Nanobody variants against a Spirochaetia DUF5655 domain-containing protein

The target is a DUF5655 domain-containing protein from Spirochaetia.

Target sequence: MDIQTFFASFPESYKIYLVVNEVIDALGPSVVQITTSQIRYTASHHFAYLWIPGRYQKGRVAPLVLSIPLPYVDATVEWKEVVEVSPKVFMHHKELWTSSDLDHRLVHILRSSYAQ

Starting nanobody, numbered sequentially along the chain: EVQLVESGGGLVQPGGSLRLSCAASGFTFSDYDMAWFRQAPGKEREFVAESDTDGDITYGASVVGRFTMSRDDSKNTVYLQMNSLRAEDTAVYYCAAEKDRPGYGGTDYWGQGTLVTVSS

The predicted pose of the binder on its target:
């Protein structure tokens, strides 16, 4: 699946994705994959994920979610949810209603995951 | 109980070939993306290749054109055919599995690794 197909029915999500993708690209080299359900960014590990809640949920939902795995629970960003997905792996979910939700603190956490 | 067991590592000369296998058990194999990573001594772990559940394969830039990953769902096994091997390919190669669900990222399982040494 390519990027155009992934966002075909979700133009608001695509606009936010473009900003997020530029920020992630600026972190350094990474591999981008489009899985069945999400965009996955990989360096020494899978360090960030983007997915579209509107594919799976009805009603008013965020156009895009950024999910960031960390070996600890971050308290500096207001997360929608933090879930321990496996021992010592905490997935941090941030709703992106607009590209401005990708603020300096969130970028710092992205950089921390990238460097893990 | 989940197991990922790599095999096929060994000593090989530069320019040579080697085929790695990773046998998986204890989970529904067709639901998982399967990946190869490698780590050389004193270096960070590096992405090598990954096969999603649709069979699409992505390669790391350092191995593209030389390595071929394949997946056999009937045997719960992934393979890594490594050709044109270089000294820089010397590393422990790890198999990894991650379930493909939105919001459930992060590698679920890692194998113990198999050592590949490329030396004349």
């Amino acid at each position: 699946m390519d990027i155009q197909t992934f966002f075909a029915s979700f133009p608001e999500s695509y606009k936010i994705y473009l900003v997020v993708n530029e920020v992630i690209d600026a972190l350094g080299p990474s591999v981008v994959q489009i899985t069945t359900s999400q965009i996955r960014y990989t360096a020494s590990h899978h360090f960030a994920y983007l997915w579209i809640p509107g594919r799976y949920q009805k009603g008013r939902v965020a156009p895009l979610v950024l999910s960031i795995p960390l070996p600890y629970v971050d308290a500096t960003v207001e997360w929608k949810e933090v879930v321990e997905v496996s021992p010592k792996v905490f997935m941090h979910h941030k709703e992106l209603w607009t590209s401005s939700d990708l603020d300096h603190r969130l970028v710092h956490i992205l950089r921390s995951s990238y460097a893990q | 109980e989940v197991q990922l067991v790599e095999s096929g590592g060994g000593l090989v000369q530069p320019g040579g070939s080697l085929r790695l296998s990773c046998a998986a058990s204890g989970f529904t194999f067709s639901d998982y993306d399967m990946a190869w990573f490698r780590q050389a001594p004193g270096k960070e772990r590096e992405f090598v290749a990954e096969s999603d559940t649709d069979g699409d394969i992505t390669y790391g830039a350092s191995v593209v054109g030389r390595f071929t990953m394949s997946r056999d769902d009937s045997k719960n096994t992934v393979y890594l055919q490594m050709n044109s091997l270089r000294a820089e390919d010397t590393a422990v190669y790890y198999c990894a599995a991650e379930k493909d669900r939105p919001g459930y990222g992060g590698t679920d399982y890692w194998g113990q690794g198999t050592l590949v040494t490329v030396s004349s």

Nothing here is measured: every structure and every effect on binding is a computed prediction.

The first variant has valine in place of Asp108, in the binder's CDR3, and it is predicted to bind better. The aspartate only grazes target Val85, and the valine only grazes target Ser86, while binder Arg101 loses a backbone hydrogen bond to target Gln38. These contacts do not explain the gain, though an uncharged side chain may sit more comfortably beside this partly nonpolar strand. The variant becomes the current lead.

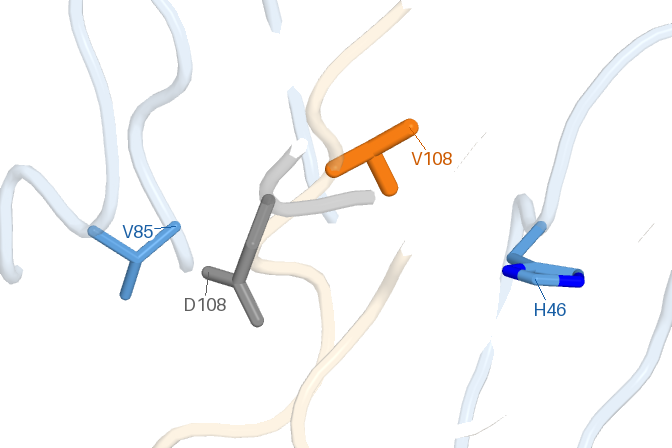
Valine in place of Asp108 near target His46 and Val85, with the old side chain gray, the new one orange and target residues blue. Throughout, dashed lines are the polar contacts of just the one model drawn; only those that persist from model to model count as bonds in the text.

With asparagine in place of Glu50, alanine in place of Gly105 and aspartate in place of Gly106, predicted binding worsens sharply. Glu50, in CDR2, forms a salt bridge with target Arg40 and hydrogen bonds with target Gln33 and His46, whereas the shorter, neutral asparagine just rests against Gln33. In CDR3, Ala105 packs against target Tyr49, but position 106 loses its backbone bond to that residue. The lost charge pair is a likely cause, although the three mutations cannot be separated.

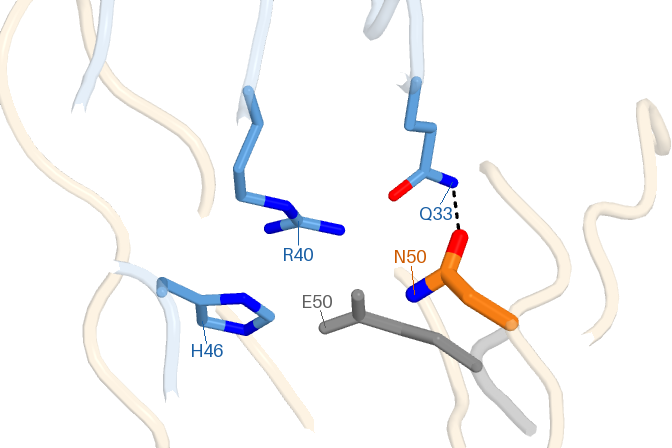
Asparagine in place of Glu50, with target Gln33, Arg40 and His46.

Next come threonine in place of Ile57, tryptophan in place of Gly105 and leucine in place of Thr107. The predicted outcome is an improvement. Where the glycine made only glancing contacts, the broad indole lies against target Gln38, Tyr49 and Trp51. Leu107 gives up the threonine's packing and hydrogen bond at target Val85, and CDR2 position 57 has no steady contact either way. The aromatic packing may outweigh these and other lost contacts, but no mutation is tested alone. All three enter the current lead.

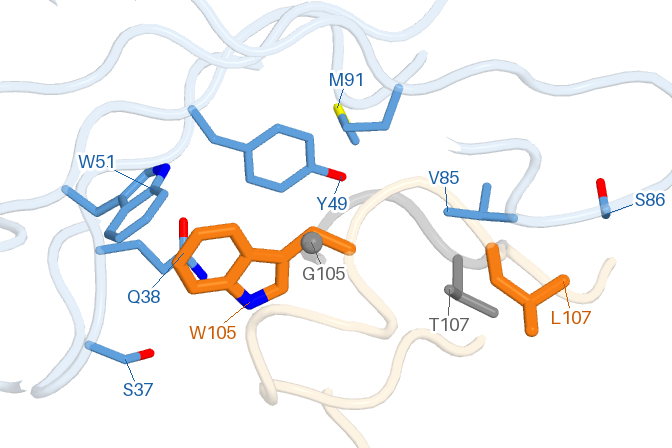
Tryptophan in place of Gly105 and leucine in place of Thr107, with target Gln38, Tyr49, Trp51 and Val85.

If you put leucine in place of Glu50, glutamate in place of Asp52 and alanine in place of Glu98, expected binding drops steeply. No reliable pose emerges, so there are no new contacts to compare. In the current lead, Glu98 of CDR3 pairs with target Arg40 and hydrogen bonds to target His46 and Tyr49, while Asp52 only brushes target Thr35. Removing both Glu50 and Glu98 probably leaves this polar patch without its main partners.

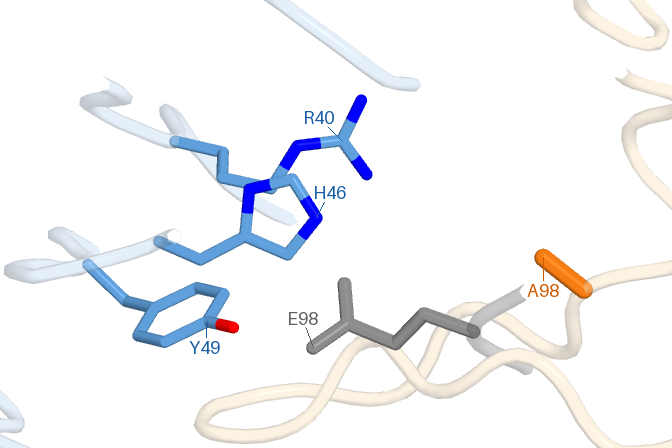
Alanine in place of Glu98, with target Arg40, His46 and Tyr49.

The variant with only tryptophan in place of Glu50 is predicted to bind far worse. The ring packs against target Gln33, Thr35 and Arg40, but the salt bridge and hydrogen bonds are gone. Binder Phe37, Arg45 and Thr58 also lose packing contacts. Bulk is apparently no substitute for a well-placed carboxylate here.

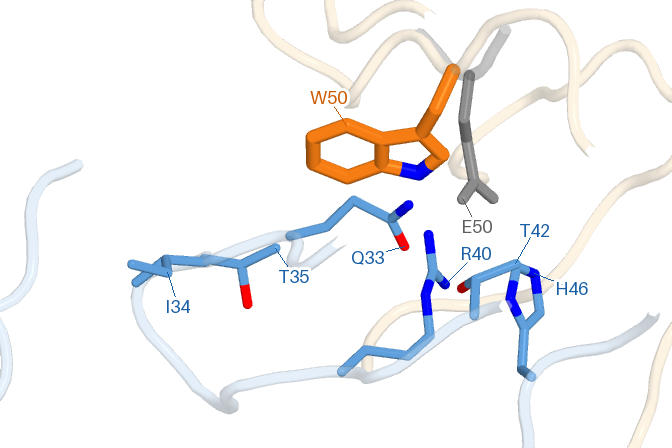
Tryptophan in place of Glu50, with target Gln33, Thr35, Arg40 and His46.

With glycine in place of Tyr104, modelled binding worsens. The CDR3 tyrosine has no steady target contact, and the glycine adds a backbone hydrogen bond to target Gln38. Binder Arg101 and Pro102 also regain contacts, yet Trp105 comes away from target Gln38, Tyr49 and Trp51. The tyrosine may support the loop shape that presents the tryptophan, so it stays in the current lead.

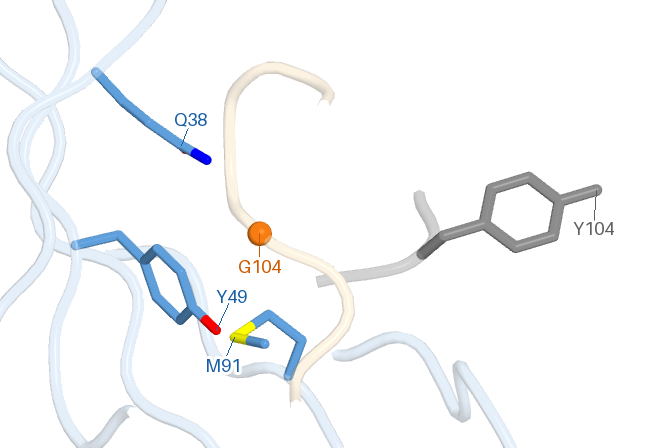
Glycine in place of Tyr104, with target Gln38, Tyr49 and Met91, the old binder laid onto the new pose.

The next mutation is asparagine in place of Trp105, and the predicted outcome is a decline. Asparagine hydrogen bonds to target Gln38 and still touches Tyr49, but it does not reach Trp51. Binder Pro102 gains packing on target Ser37, Trp51 and Tyr56, which seems too little to repay the loss of the indole in this loop.

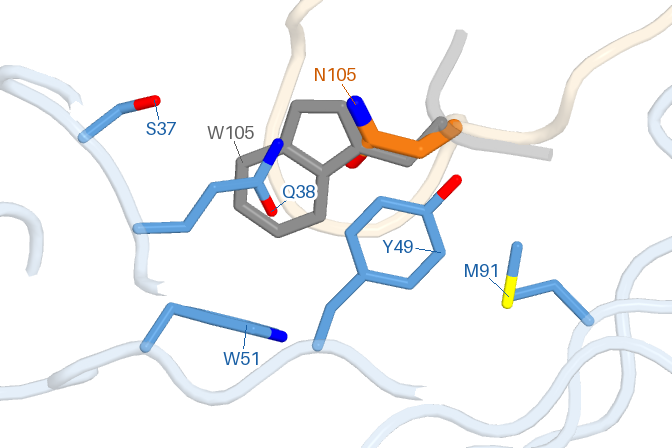
Asparagine in place of Trp105, with target Gln38, Tyr49 and Trp51.

If you put isoleucine in place of Met34, glycine in place of Tyr104 and glycine in place of Trp105, predicted binding goes up. The tryptophan's packing disappears, as does the backbone bond from binder Gly106 to target Tyr49. In exchange, the backbones of Gly104 and Arg101 bond to target Gln38, and Pro102 settles against target Ser37 and Trp51. Since Gly104 alone was unfavorable, its value depends on context: perhaps the loop fits closely once both large rings are gone. Position 34, in CDR1, has no steady target contact, but an indirect contribution is possible. This variant becomes the current lead.

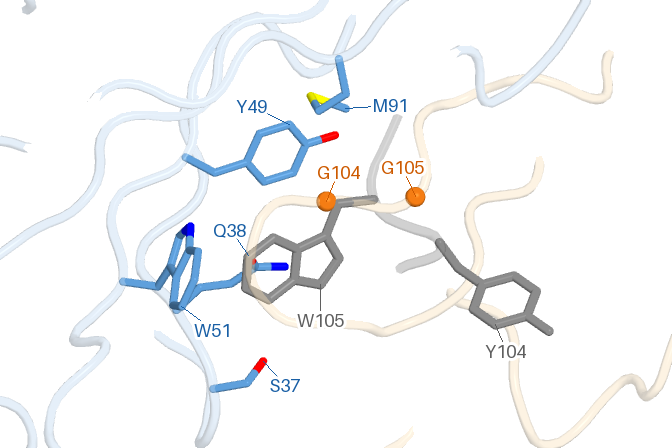
Glycines in place of Tyr104 and Trp105, with target Ser37, Gln38, Tyr49 and Trp51.

Restoring aspartate in place of Val108 gives a variant predicted to bind worse. By now the valine packs against target Val85, Ser86 and Val89, and the aspartate keeps only Ser86. Hydrogen bonds gained by binder Asp100 and Gly106 do not make up the difference. As in the first variant, the two target valines seem to prefer a nonpolar neighbor to a charge.

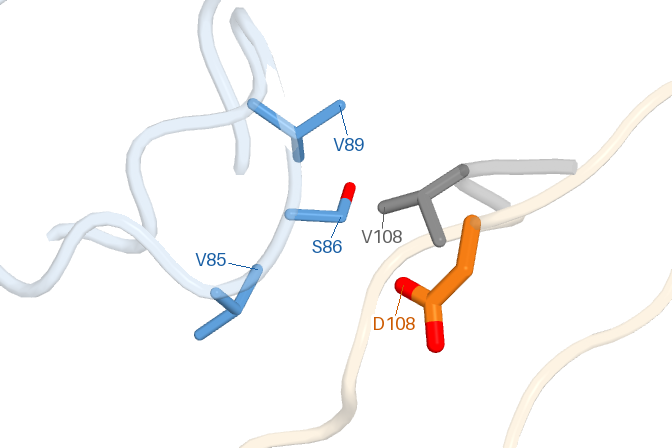
Aspartate in place of Val108, with target Val85, Ser86 and Val89.

With histidine in place of Leu107, computed binding worsens. In the current lead, the leucine lies against target His45 and His46. The histidine instead hydrogen bonds to the backbone of target Val85, and binder Val108 loses its hold on target Val85 and Val89. One polar bond appears to be a poor trade for packing at two adjacent positions.

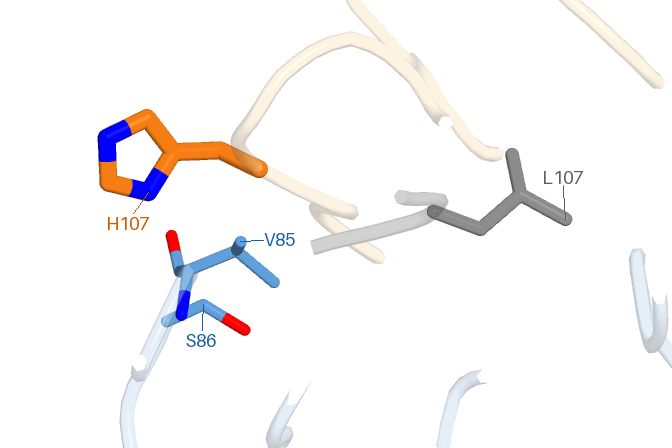
Histidine in place of Leu107, with target Val85 and Ser86, the old binder laid onto the new pose.

Another variant combines tyrosine in place of Glu50, leucine in place of Arg101 and phenylalanine in place of Leu107. The predicted outcome is a large decline, with no dependable pose. Tyrosine cannot supply the glutamate's salt bridge to target Arg40, which may be reason enough. Arg101's backbone bond to target Gln38 and Leu107's packing are also at stake, so the cause remains uncertain.

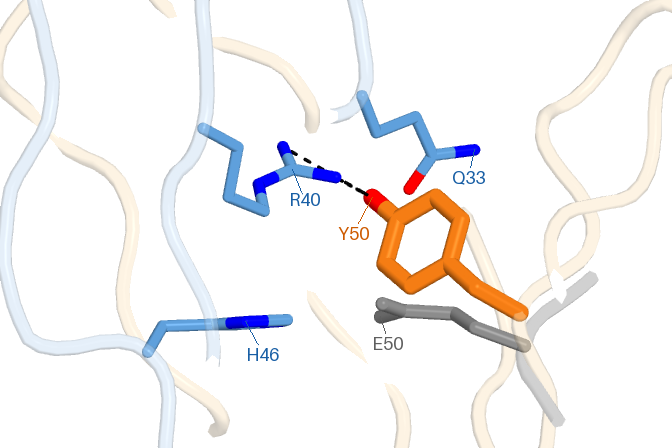
Tyrosine in place of Glu50, with target Gln33, Arg40 and His46.

If you put isoleucine in place of Asp33, phenylalanine in place of Asp52 and valine in place of Leu107, expected binding falls a long way. Binder Asp33, in CDR1, is another salt-bridge partner of target Arg40, which isoleucine can only lean against. Phe52 adds packing on target Gln33 and Thr35, but the shorter Val107 makes only faint contacts. Binder Glu50 loses its bond to target His46, and Val108 leaves both target valines. The charged and nonpolar patches probably both suffer.

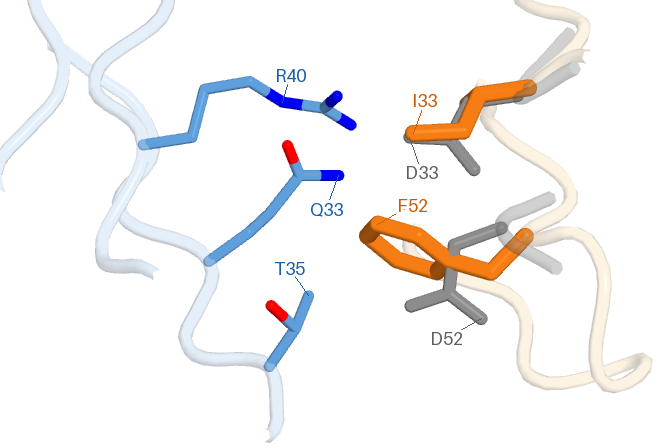
Isoleucine in place of Asp33 and phenylalanine in place of Asp52, with target Gln33, Thr35 and Arg40.

The variant with serine in place of Pro102 is predicted to bind far worse and yields no trustworthy pose. The CDR3 proline nestles against target Ser37, Trp51 and Tyr56. Its ring suits aromatic faces and also restrains the backbone, which may matter especially just ahead of a run of glycines. Small, polar serine offers neither property.

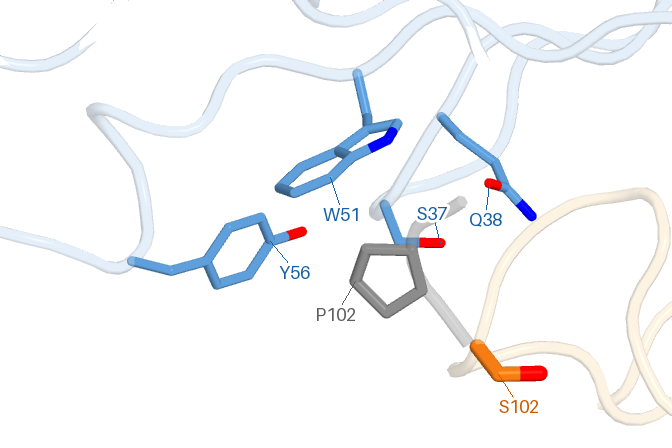
Serine in place of Pro102, with target Ser37, Trp51 and Tyr56, the variant laid onto the earlier pose.

With leucine in place of Arg101, threonine in place of Leu107 and tyrosine in place of Val108, predicted binding worsens greatly. Leu101 keeps the bond to target Gln38, as a backbone contact allows. Thr107 no longer packs on target His45 and His46, and Tyr108 touches His46 instead of target Val85, Ser86 and Val89. Disruption of this aliphatic pair is the most visible explanation, though a role for the arginine side chain is not excluded.

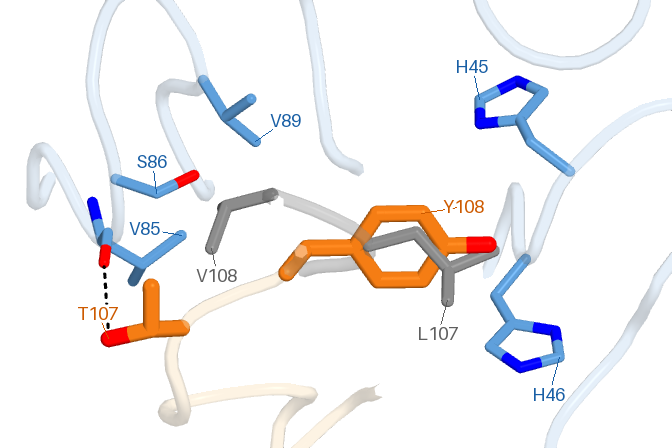
Threonine in place of Leu107 and tyrosine in place of Val108, with target His45, His46, Val85, Ser86 and Val89.

Next are aspartate in place of Glu50, tyrosine in place of Asp52 and arginine in place of Gly105. The modelled outcome is a steep decline. Asp50 keeps the salt bridge to target Arg40 and the bond to Gln33, but loses His46. Tyr52 packs on target Gln33, Arg105 hardly engages, and binder Val108 slips off target Val85 and Val89. Reach may matter as well as charge at position 50, although either bulky companion mutation could be responsible.

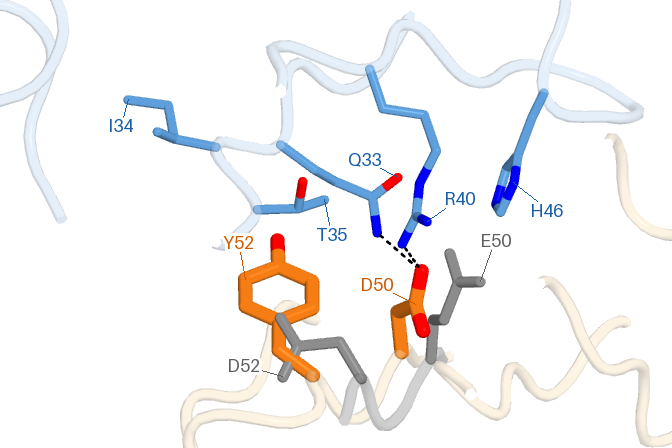
Aspartate in place of Glu50 and tyrosine in place of Asp52, with target Gln33, Thr35, Arg40 and His46.

If you put arginine in place of Asp52, serine in place of Gly104 and glutamine in place of Gly106, predicted binding goes down. Arg52 bonds to the backbone of target Ile34 but brings a positive charge close to target Arg40. Ser104 lacks the glycine's backbone bond to target Gln38, and although Gln106 packs on target Tyr49, binder Leu107 and Val108 lose contacts. Charge repulsion and a reshaped loop are both plausible costs.

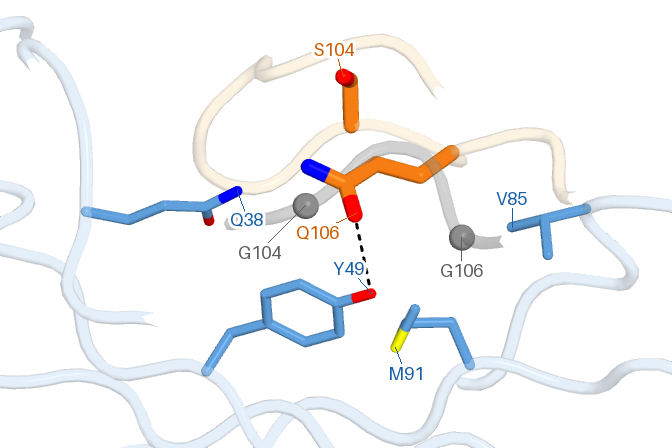
Serine in place of Gly104 and glutamine in place of Gly106, with target Gln38, Tyr49, Val85 and Met91, the old binder laid onto the new pose.

The variant with leucine in place of Thr58, threonine in place of Asp100 and phenylalanine in place of Leu107 is expected to bind far worse, and no pose is reliable. Thr58, in CDR2, packs on target Gln33 and hydrogen bonds to it, which leucine's side chain cannot do. Asp100 only skims target Ser37 in the current lead. Phe107 appeared in an earlier variant without a reliable pose too, but never alone, so blame cannot be assigned.

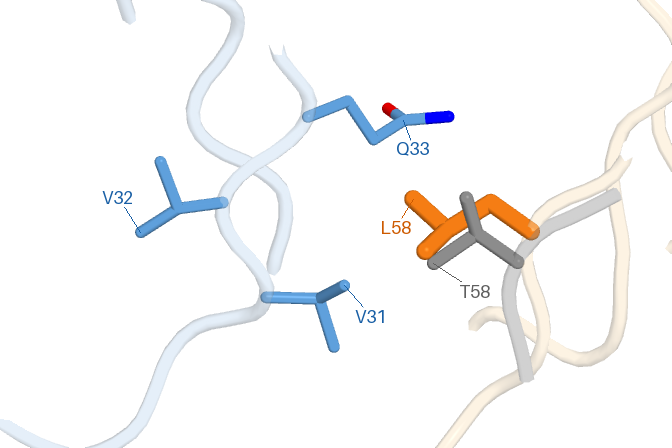
Leucine in place of Thr58, with target Val31, Val32 and Gln33.

With threonine in place of Glu50, lysine in place of Asp52 and glutamine in place of Gly105, computed binding worsens sharply. Thr50 still bonds to target Gln33 but loses Arg40 and His46. Lys52 bonds to the backbone of target Ile34 and Gln105 to target His93, while binder Leu107 leaves target His45 and His46. The new bonds probably cannot offset trading two acids near target Arg40 for a neutral residue and a base.

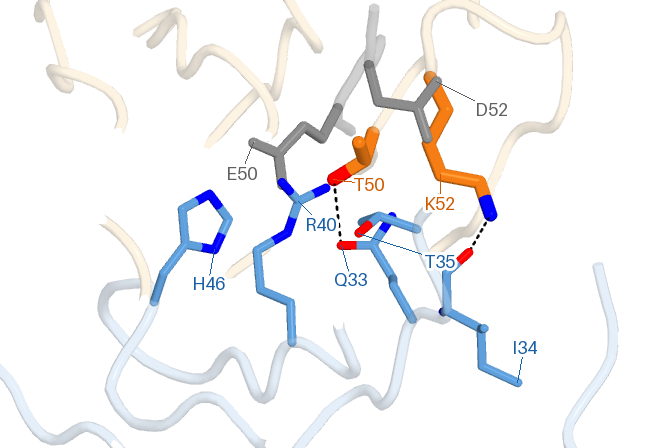
Threonine in place of Glu50 and lysine in place of Asp52, with target Gln33, Ile34, Arg40 and His46.

A single mutation puts arginine in place of Gly104, and the predicted outcome is a decline. The arginine forms a salt bridge with target Glu81 and packs on Val83, but the backbone bond to target Gln38 is lost. Binder Glu98 and Leu107 also lose packing on the target histidines. Reaching an outlying charge seems to cost the loop its fit at the main site.

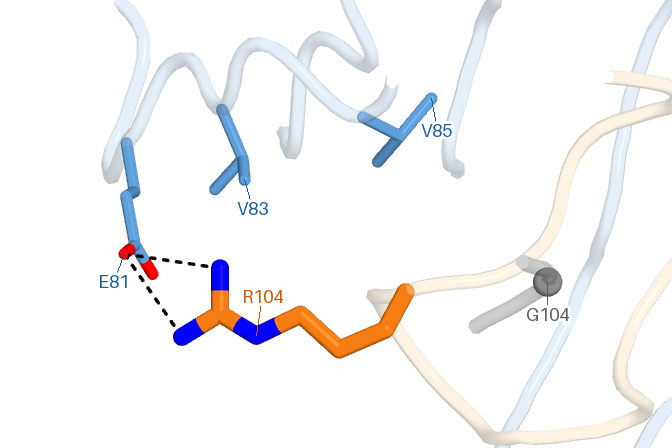
Arginine in place of Gly104, with target Glu81, Val83 and Val85, the old binder laid onto the new pose.

The best design overall is the current lead, from the eighth variant. It differs from the start by Ile34, Thr57, Gly104, Leu107 and Val108, with position 105 back at glycine. It is predicted to bind far better than the starting nanobody, and its interface is modelled with confidence.

Final sequence: EVQLVESGGGLVQPGGSLRLSCAASGFTFSDYDIAWFRQAPGKEREFVAESDTDGDTTYGASVVGRFTMSRDDSKNTVYLQMNSLRAEDTAVYYCAAEKDRPGGGGLVYWGQGTLVTVSS

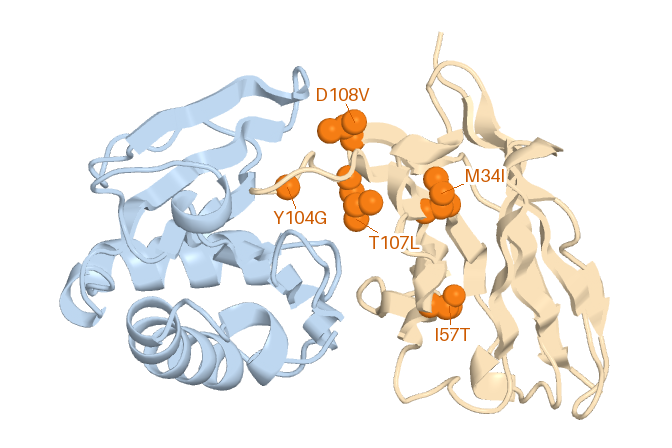
The final complex, with the target pale blue, the binder pale orange and side chains that differ from the start as orange spheres.

The predictions favor a binder that surrounds target Arg40 with acids: Asp33, Glu50 and Glu98. The glutamates also hydrogen bond to target Gln33, His46 and Tyr49, and every variant that replaces Glu50 fares far worse. Binder Thr58 adds a bond to target Gln33, and Asp54 one to the backbone of target Thr36. Framework Phe37, Arg45 and Phe47, none of them varied, cover target Val31, Thr42, Ser44 and His45.

In CDR3, the predictions favor Pro102 against target Trp51 and Tyr56, followed by glycines that let the backbone bond to target Gln38. Tryptophan at 105 is useful only in the loop that retains Tyr104. Aliphatic side chains suit the end of the loop, with Leu107 on target His45 and His46 and Val108 on target Val85, Ser86 and Val89. They disfavor losing acids near target Arg40 and placing polar residues at binder positions 102, 107 or 108, and, less certainly, basic or bulky residues at 52. A new hydrogen bond or salt bridge is best avoided when it displaces these core contacts.